# Designing a minibinder against an HTH MarR-type domain-containing protein

The target is an HTH MarR-type domain-containing protein from Propionibacteriaceae: MTEDSTVWLDNHWLDDHQQRVWRLWLEVSTTLPAILNRQLSRDSQLSVQDFEVLVRLSETDGGEMRVVALAERMRWERSRLSHHLTRMEKRGLIERRVCCSDGRGAIIHLTNPGMAALRQAAPGHAALVRRIVFGGLNRGHLDELEAFLSRIRQSLAKEDNANPADLS

The starting minibinder: PPRRRRLTPEERAFLYRKMRRYYAEIYRREGVDDDLAEQSGEYVANLILDRLAALGAQGGADEIDAALDFFRQR

Predicted complex (target, then binder):
Amino acid sequence: MTEDSTVWLDNHWLDDHQQRVWRLWLEVSTTLPAILNRQLSRDSQLSVQDFEVLVRLSETDGGEMRVVALAERMRWERSRLSHHLTRMEKRGLIERRVCCSDGRGAIIHLTNPGMAALRQAAPGHAALVRRIVFGGLNRGHLDELEAFLSRIRQSLAKEDNANPADLS
Amino acid sequence: PPRRRRLTPEERAFLYRKMRRYYAEIYRREGVDDDLAEQSGEYVANLILDRLAALGAQGGADEIDAALDFFRQR
Repeated sequence: MTEDSTVWLDNHWLDDHQQRVWRLWLEVSTTLPAILNRQLSRDSQLSVQDFEVLVRLSETDGGEMRVVALAERMRWERSRLSHHLTRMEKRGLIERRVCCSDGRGAIIHLTNPGMAALRQAAPGHAALVRRIVFGGLNRGHLDELEAFLSRIRQSLAKEDNANPADLS
Repeated sequence: PPRRRRLTPEERAFLYRKMRRYYAEIYRREGVDDDLAEQSGEYVANLILDRLAALGAQGGADEIDAALDFFRQR
């Protein structure tokens, strides 16, 4: 009887259905951001990264956030984010104020032109997301999608806690 | 079983150069400013290359070969 070897193979490989779902996941997770970035760039002259910065600032009281906190929320390295913010500042979308007591504690403020750009871009972006991601879904589909994503998020959080990246 | 394939460093560098120019030009033709078009082209190129690398590890050799064929003609 070879059922133990069959179970071993199941524990060590993606089965055919899991592989199809994983390949779909990879496709969606790269295609959707590319489509969103194309629409934003064409219609508003904002990248997806510009948009995310503006949204996160707009969600704070006073429209401001420390660079370190913004980098943590976006899950970017600080040097990458700092470079991107410099480009946004040259376009007038944000402004940077250096905190004298910290030297590294720059604070990013959403400007009036930045808020205007966000307000102009947000409806089209939301409509595209609704059409592509949520079009044709009923409440039951949304409930199952939420449950699925919540389980994955919890598993990811457990991996972060059990395998801290500070040794890398 | 599906054939696995890994992008070589040379193949990845080639595809990156071609893809970022290809997509940046699409953005420029659509009226996107040069700096944003370049940034967007780089962003999309990295997304696609990360996907191709993952597919290659999972038996997606044909997707890698097709990408190389497409960009060798452009």

All structures and binding outcomes here are computational predictions, and none has been measured.

## The face around the target's Arg38 and Ser41

The first variant puts leucine in place of Glu30 and phenylalanine in place of Leu47. In the template (the best design so far), Glu30 in helix 1 forms a salt bridge with the target's Arg38 and touches its Arg42, while Leu47 in helix 2 rests on its Pro33 and Ala34. Computed binding drops sharply, and no reliable pose emerges. Lost charge pairing, crowding by the ring, or both could be responsible.

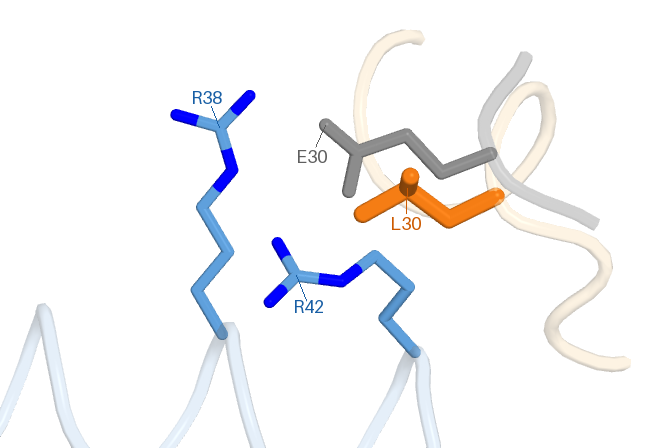
Leucine in place of Glu30, overlaid on the template's pose near the target's Arg38 and Arg42, with old side chains gray, new ones orange and target residues blue. These views use one predicted model apiece and draw its polar contacts as dashes; some don't hold up in repeat predictions, and the text doesn't count them.

Next comes glutamine in place of Val32, a loop residue lying against the target's Ser41. This is predicted to weaken binding. The pose becomes uncertain, perhaps because a longer, polar side chain fits this spot less snugly.

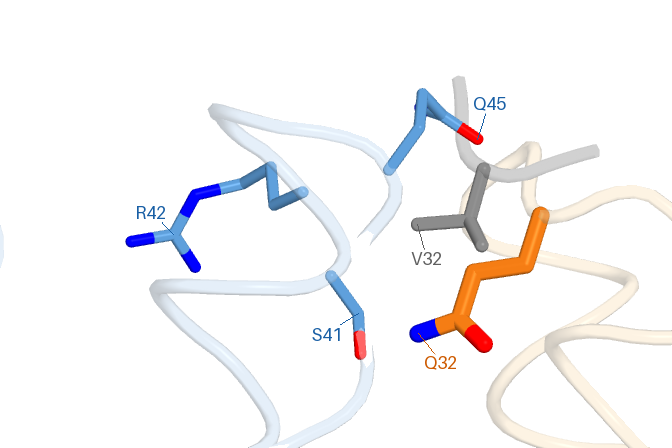
Glutamine in place of Val32, beside the target's Ser41, Arg42 and Gln45.

## The target's Arg23

Arginine in place of Glu63 changes the helix 3 residue that forms a salt bridge with the target's Arg23. The variant is predicted to bind worse. It has no dependable pose, but trading an attractive charge pair for two positive charges is a plausible cause.

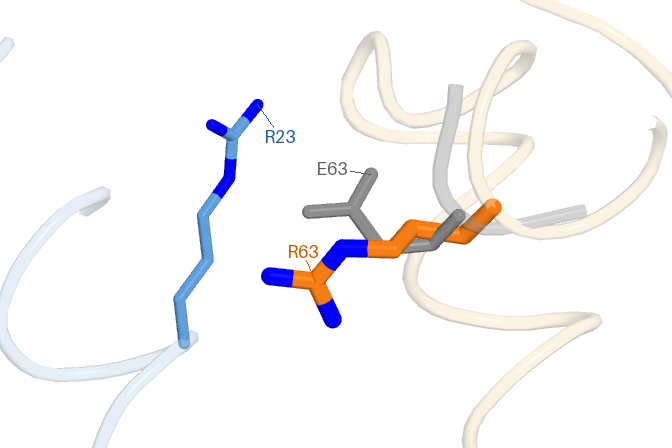
Arginine in place of Glu63, with the target's Arg23.

## The target's stretch from Pro33 to Ser47

Lysine in place of Tyr27 replaces a helix 1 ring that lies against the target's Arg38 and Ser41. Predicted binding falls steeply, leaving the placement unclear. Lysine probably loses the ring's broad packing surface while bringing positive charge close to an arginine.

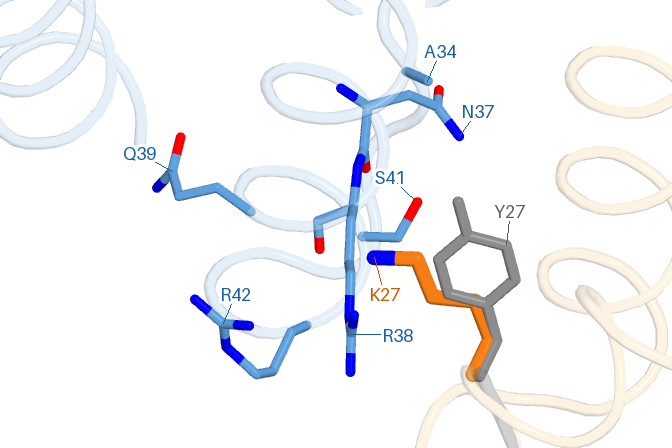
Lysine in place of Tyr27, overlaid on the template's pose near the target's Asn37, Arg38, Ser41 and Arg42.

Leu36, early in helix 2, nestles among the target's Ser41, Gln45, Leu46 and Ser47. Alanine in its place is predicted to be very harmful. No convincing complex forms, and a lone methyl group likely leaves this niche underfilled.

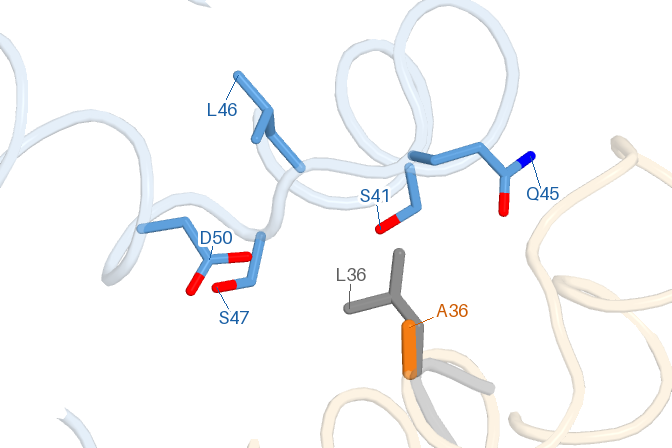
Alanine in place of Leu36, overlaid on the template's pose among the target's Ser41, Gln45, Leu46 and Ser47.

Phenylalanine in place of Leu47 now comes alone, at the contact with the target's Pro33 and Ala34. Computed binding goes far down, again without a trustworthy pose. The rigid ring may be too bulky against the target's helix. This substitution could account for the first variant's loss by itself, so the importance of Glu30 stays unresolved.

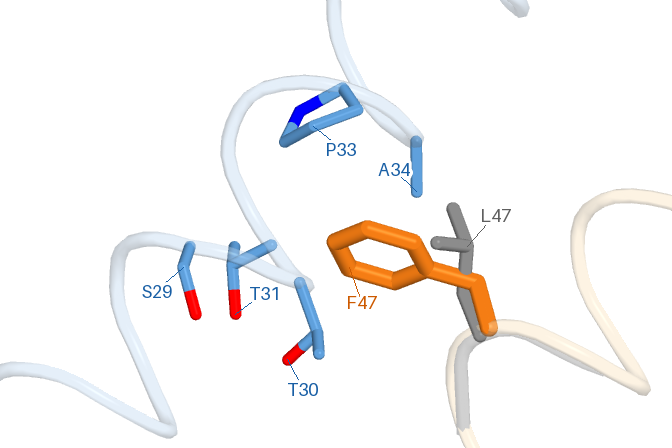
Phenylalanine in place of Leu47, overlaid on the template's pose near the target's Thr30, Pro33 and Ala34.

## Along binder helix 2 and the loop before it

This variant combines asparagine in place of Gln39 with lysine in place of Arg51. Gln39 hydrogen-bonds to the target's Ser47 and Arg87, and Arg51 lies across its Leu26, Glu27 and Thr30. The pair is predicted to weaken binding, and the pose is doubtful. Both substitutions preserve charge but shorten the side chain, so either may fall short of its partners.

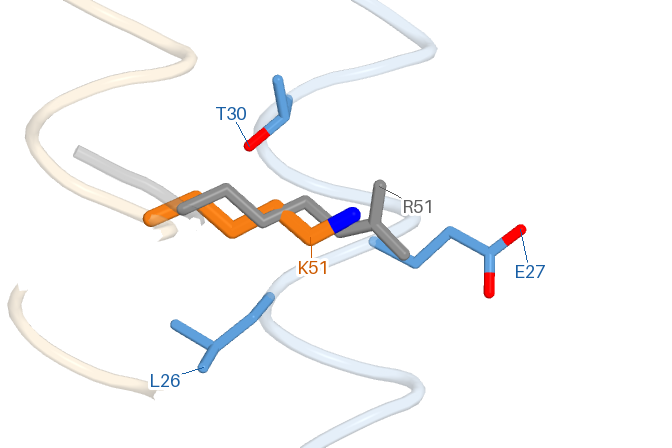
Lysine in place of Arg51, with the target's Leu26, Glu27 and Thr30.

Alanine in place of Val32 comes with aspartate in place of Gln58. Val32 touches the target's Ser41. Gln58, at the end of helix 2, leans on the target's Trp22 and makes backbone hydrogen bonds with its Gln19 and Arg23. The variant is predicted to bind much worse and cannot be placed reliably. Both smaller residues may give up packing, and aspartate puts a charge beside an aromatic surface, but their effects can't be separated.

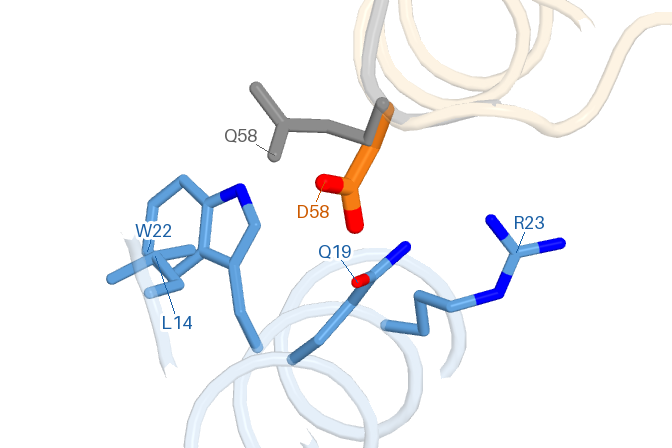
Aspartate in place of Gln58, overlaid on the template's pose near the target's Leu14, Gln19, Trp22 and Arg23.

The next variant has asparagine in place of Ser40 and tyrosine in place of Arg51. Ser40 hydrogen-bonds to the target's Asn37 and Ser41, while Arg51 covers its Leu26, Glu27 and Thr30. Computed binding goes up substantially, and this becomes the template, carrying both substitutions forward.

Each new residue keeps its predecessor's partners. Elsewhere, binder Glu42 gains a salt bridge with the target's Arg87, binder Tyr43 reaches the target's Val48, and binder Val44 loses touch with the target's Ala34. Tyrosine may offer a firmer packing surface, and asparagine may improve hydrogen-bond geometry, but neither is tested alone.

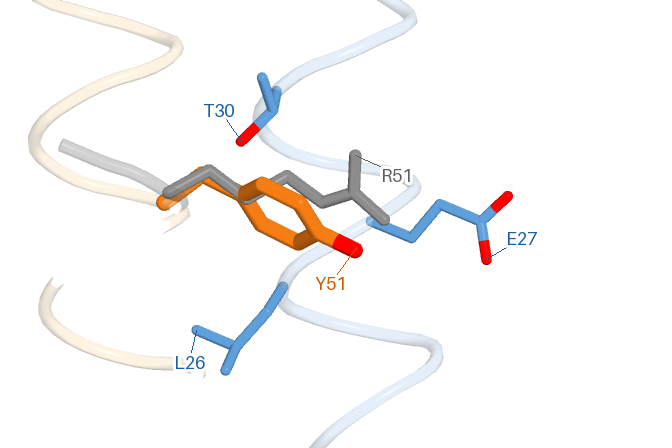
Tyrosine in place of Arg51, against the target's Leu26, Glu27 and Thr30.

Arginine in place of Gln39 and tryptophan in place of Glu42 both alter contacts with the target's Arg87, which Gln39 rests against and Glu42 pairs with. Together they are predicted to weaken binding greatly, with no settled pose. Removing a negative charge while adding a positive one probably suits this basic patch poorly, and the added bulk may matter too.

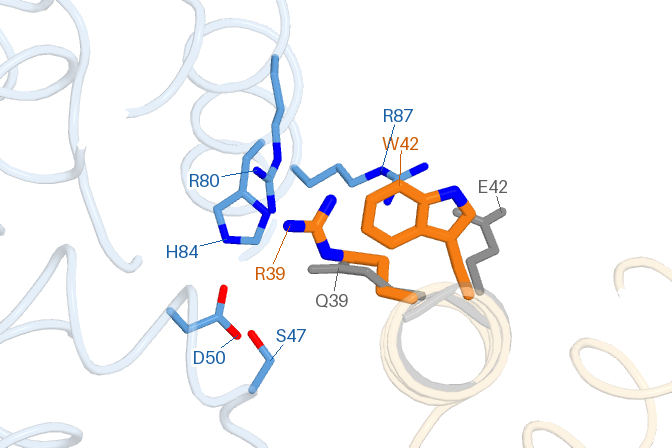
Arginine in place of Gln39 and tryptophan in place of Glu42, overlaid on the template's pose near the target's Ser47, His84 and Arg87.

Leucine in place of Asp33 alters a loop residue that makes a backbone hydrogen bond with the target's Gln45. Computed binding declines sharply. That bond survives, so the contacts don't explain the result. Aspartate often caps the start of a helix, and it may do so for helix 2.

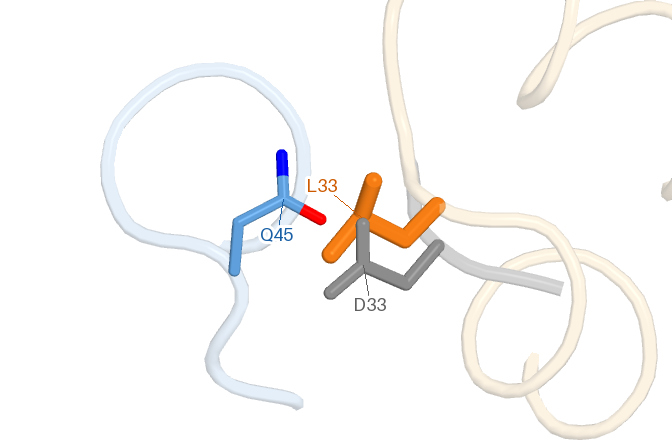
Leucine in place of Asp33, beside the target's Gln45.

## The target's N-terminal region

Isoleucine in place of Arg4 is paired with methionine in place of Leu55. Arg4, in the binder's tail, only grazes the target's Trp13, and Leu55 in helix 2 rests on its Arg23. The pair is predicted to be harmless but no help, so the template stays. Ile4 brushes the target's Asn11 and Met55 still meets its Arg23, although binder Gln58 loses the target's Trp22 and binder Glu63 loses its salt bridge. The tail may contribute little, and methionine seems a reasonable stand-in for leucine.

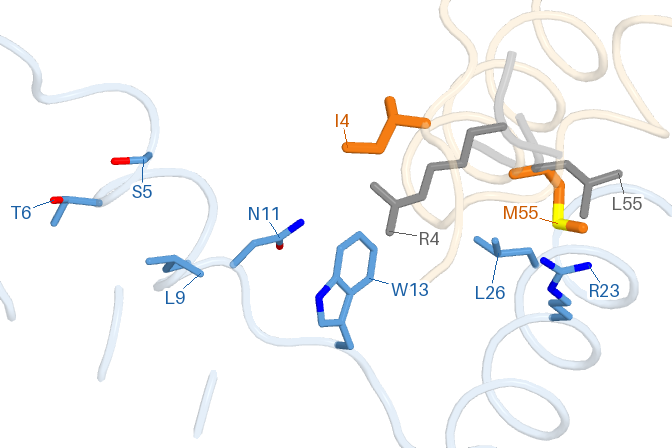
Isoleucine in place of Arg4 and methionine in place of Leu55, with the target's Asn11, Trp13 and Arg23.

## The target's Arg87, Ala34 and Gln45 loop

Here glutamine goes in place of both Glu42 and Leu47. In the template, Glu42 pairs with the target's Arg87, and Leu47 sits on its Thr30 and Ala34. The variant is predicted to bind far worse, and its pose is unreliable. Either neutralizing the salt bridge or making a hydrophobic contact polar could explain this.

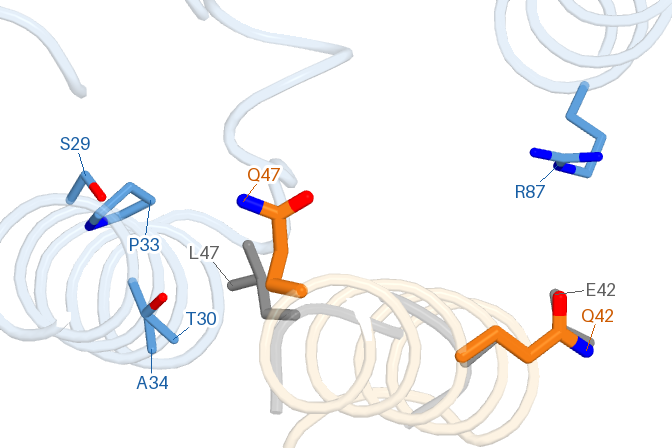
Glutamine in place of Leu47 and Glu42, with the target's Thr30, Ala34 and Arg87.

Phenylalanine in place of Leu36 revisits the niche formed by the target's Ser41, Gln45, Leu46 and Ser47. It is predicted to be highly harmful, and no clear binding mode remains. Since alanine also fares badly, the site appears to need leucine's size and shape.

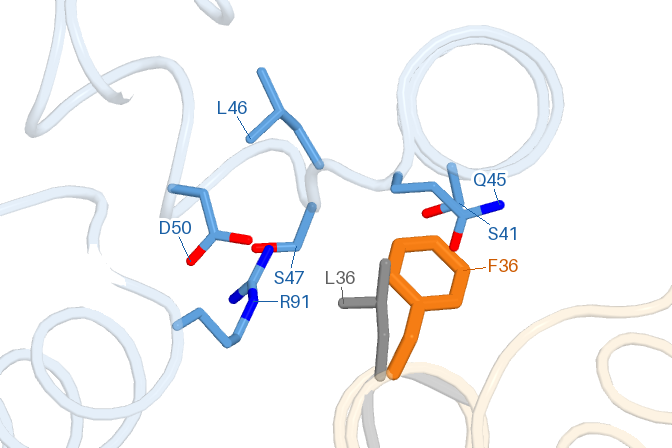
Phenylalanine in place of Leu36, overlaid on the template's pose among the target's Ser41, Gln45, Leu46 and Ser47.

Arginine in place of Glu42 reverses the charge of the residue paired with the target's Arg87. Computed binding plunges, without a credible pose. Repulsion is the likely reason, and all three variants that remove this acid show large predicted losses, though only this one isolates the position.

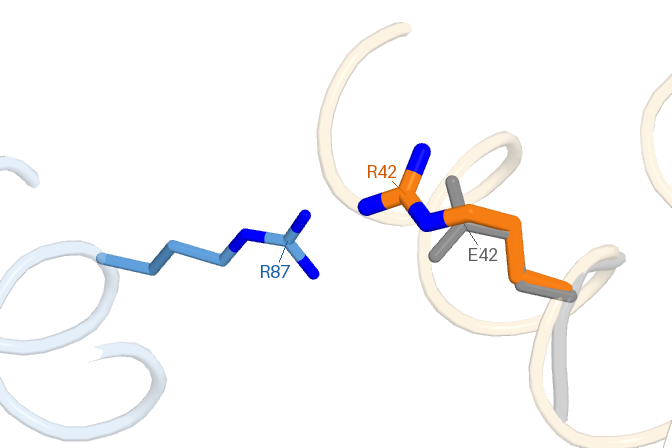
Arginine in place of Glu42, overlaid on the template's pose beside the target's Arg87.

## The target's Trp13 and Trp22

Tyrosine in place of Gln58 changes a residue that, in the template, touches the target's Trp13 and Trp22 and makes a backbone hydrogen bond with its Arg23. This is predicted to strengthen binding, and the substitution is kept. Tyr58 retains those contacts and adds packing on the target's Leu14 and a backbone hydrogen bond with its Gln19. The ring probably covers this hydrophobic cluster better than glutamine or aspartate can.

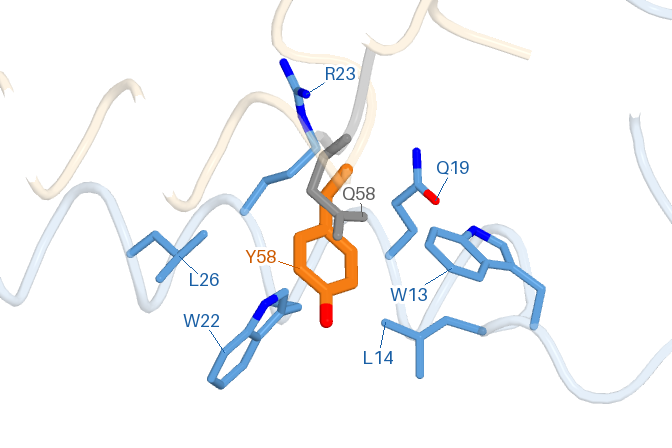
Tyrosine in place of Gln58, among the target's Trp13, Leu14, Gln19, Trp22 and Arg23.

## The whole interface

The best design overall carries Asn40, Tyr51 and Tyr58. It has a confident modelled interface and is predicted to bind far better than the starting design.

Its sequence: PPRRRRLTPEERAFLYRKMRRYYAEIYRREGVDDDLAEQNGEYVANLILDYLAALGAYGGADEIDAALDFFRQR

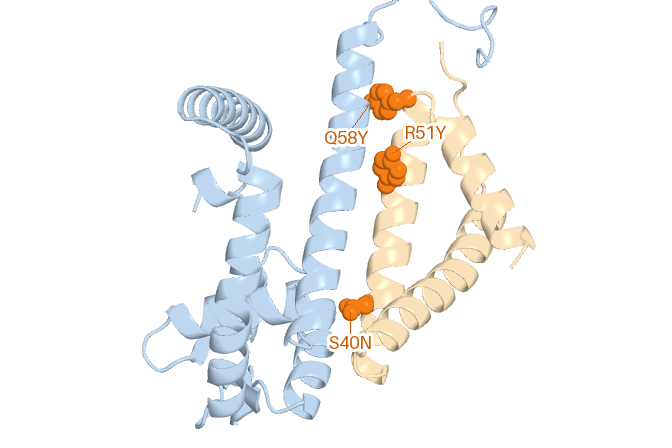
The final complex, with the target pale blue, the binder pale orange and side chains that differ from the start as orange spheres.

The predictions favor an interface carried mainly by binder helix 2, with leucine at 36 in the niche by the target's Leu46 and leucine at 47 against its Thr30 and Ala34. Aromatic residues suit binder position 58, by the target's tryptophans, and 27, against its Arg38. Tyr51 over the target's Leu26 and Asn40 bonding to its Asn37 and Ser41 are favored as a pair. The binder's loop does best keeping Val32 and Asp33.

Acids are preferred at binder positions 63 and 42, near the target's Arg23 and Arg87, although the Glu42 salt bridge is absent from the final model. The predictions argue against positive charge facing the target's arginines, against phenylalanine at either leucine site, and against shrinking Leu36 to alanine.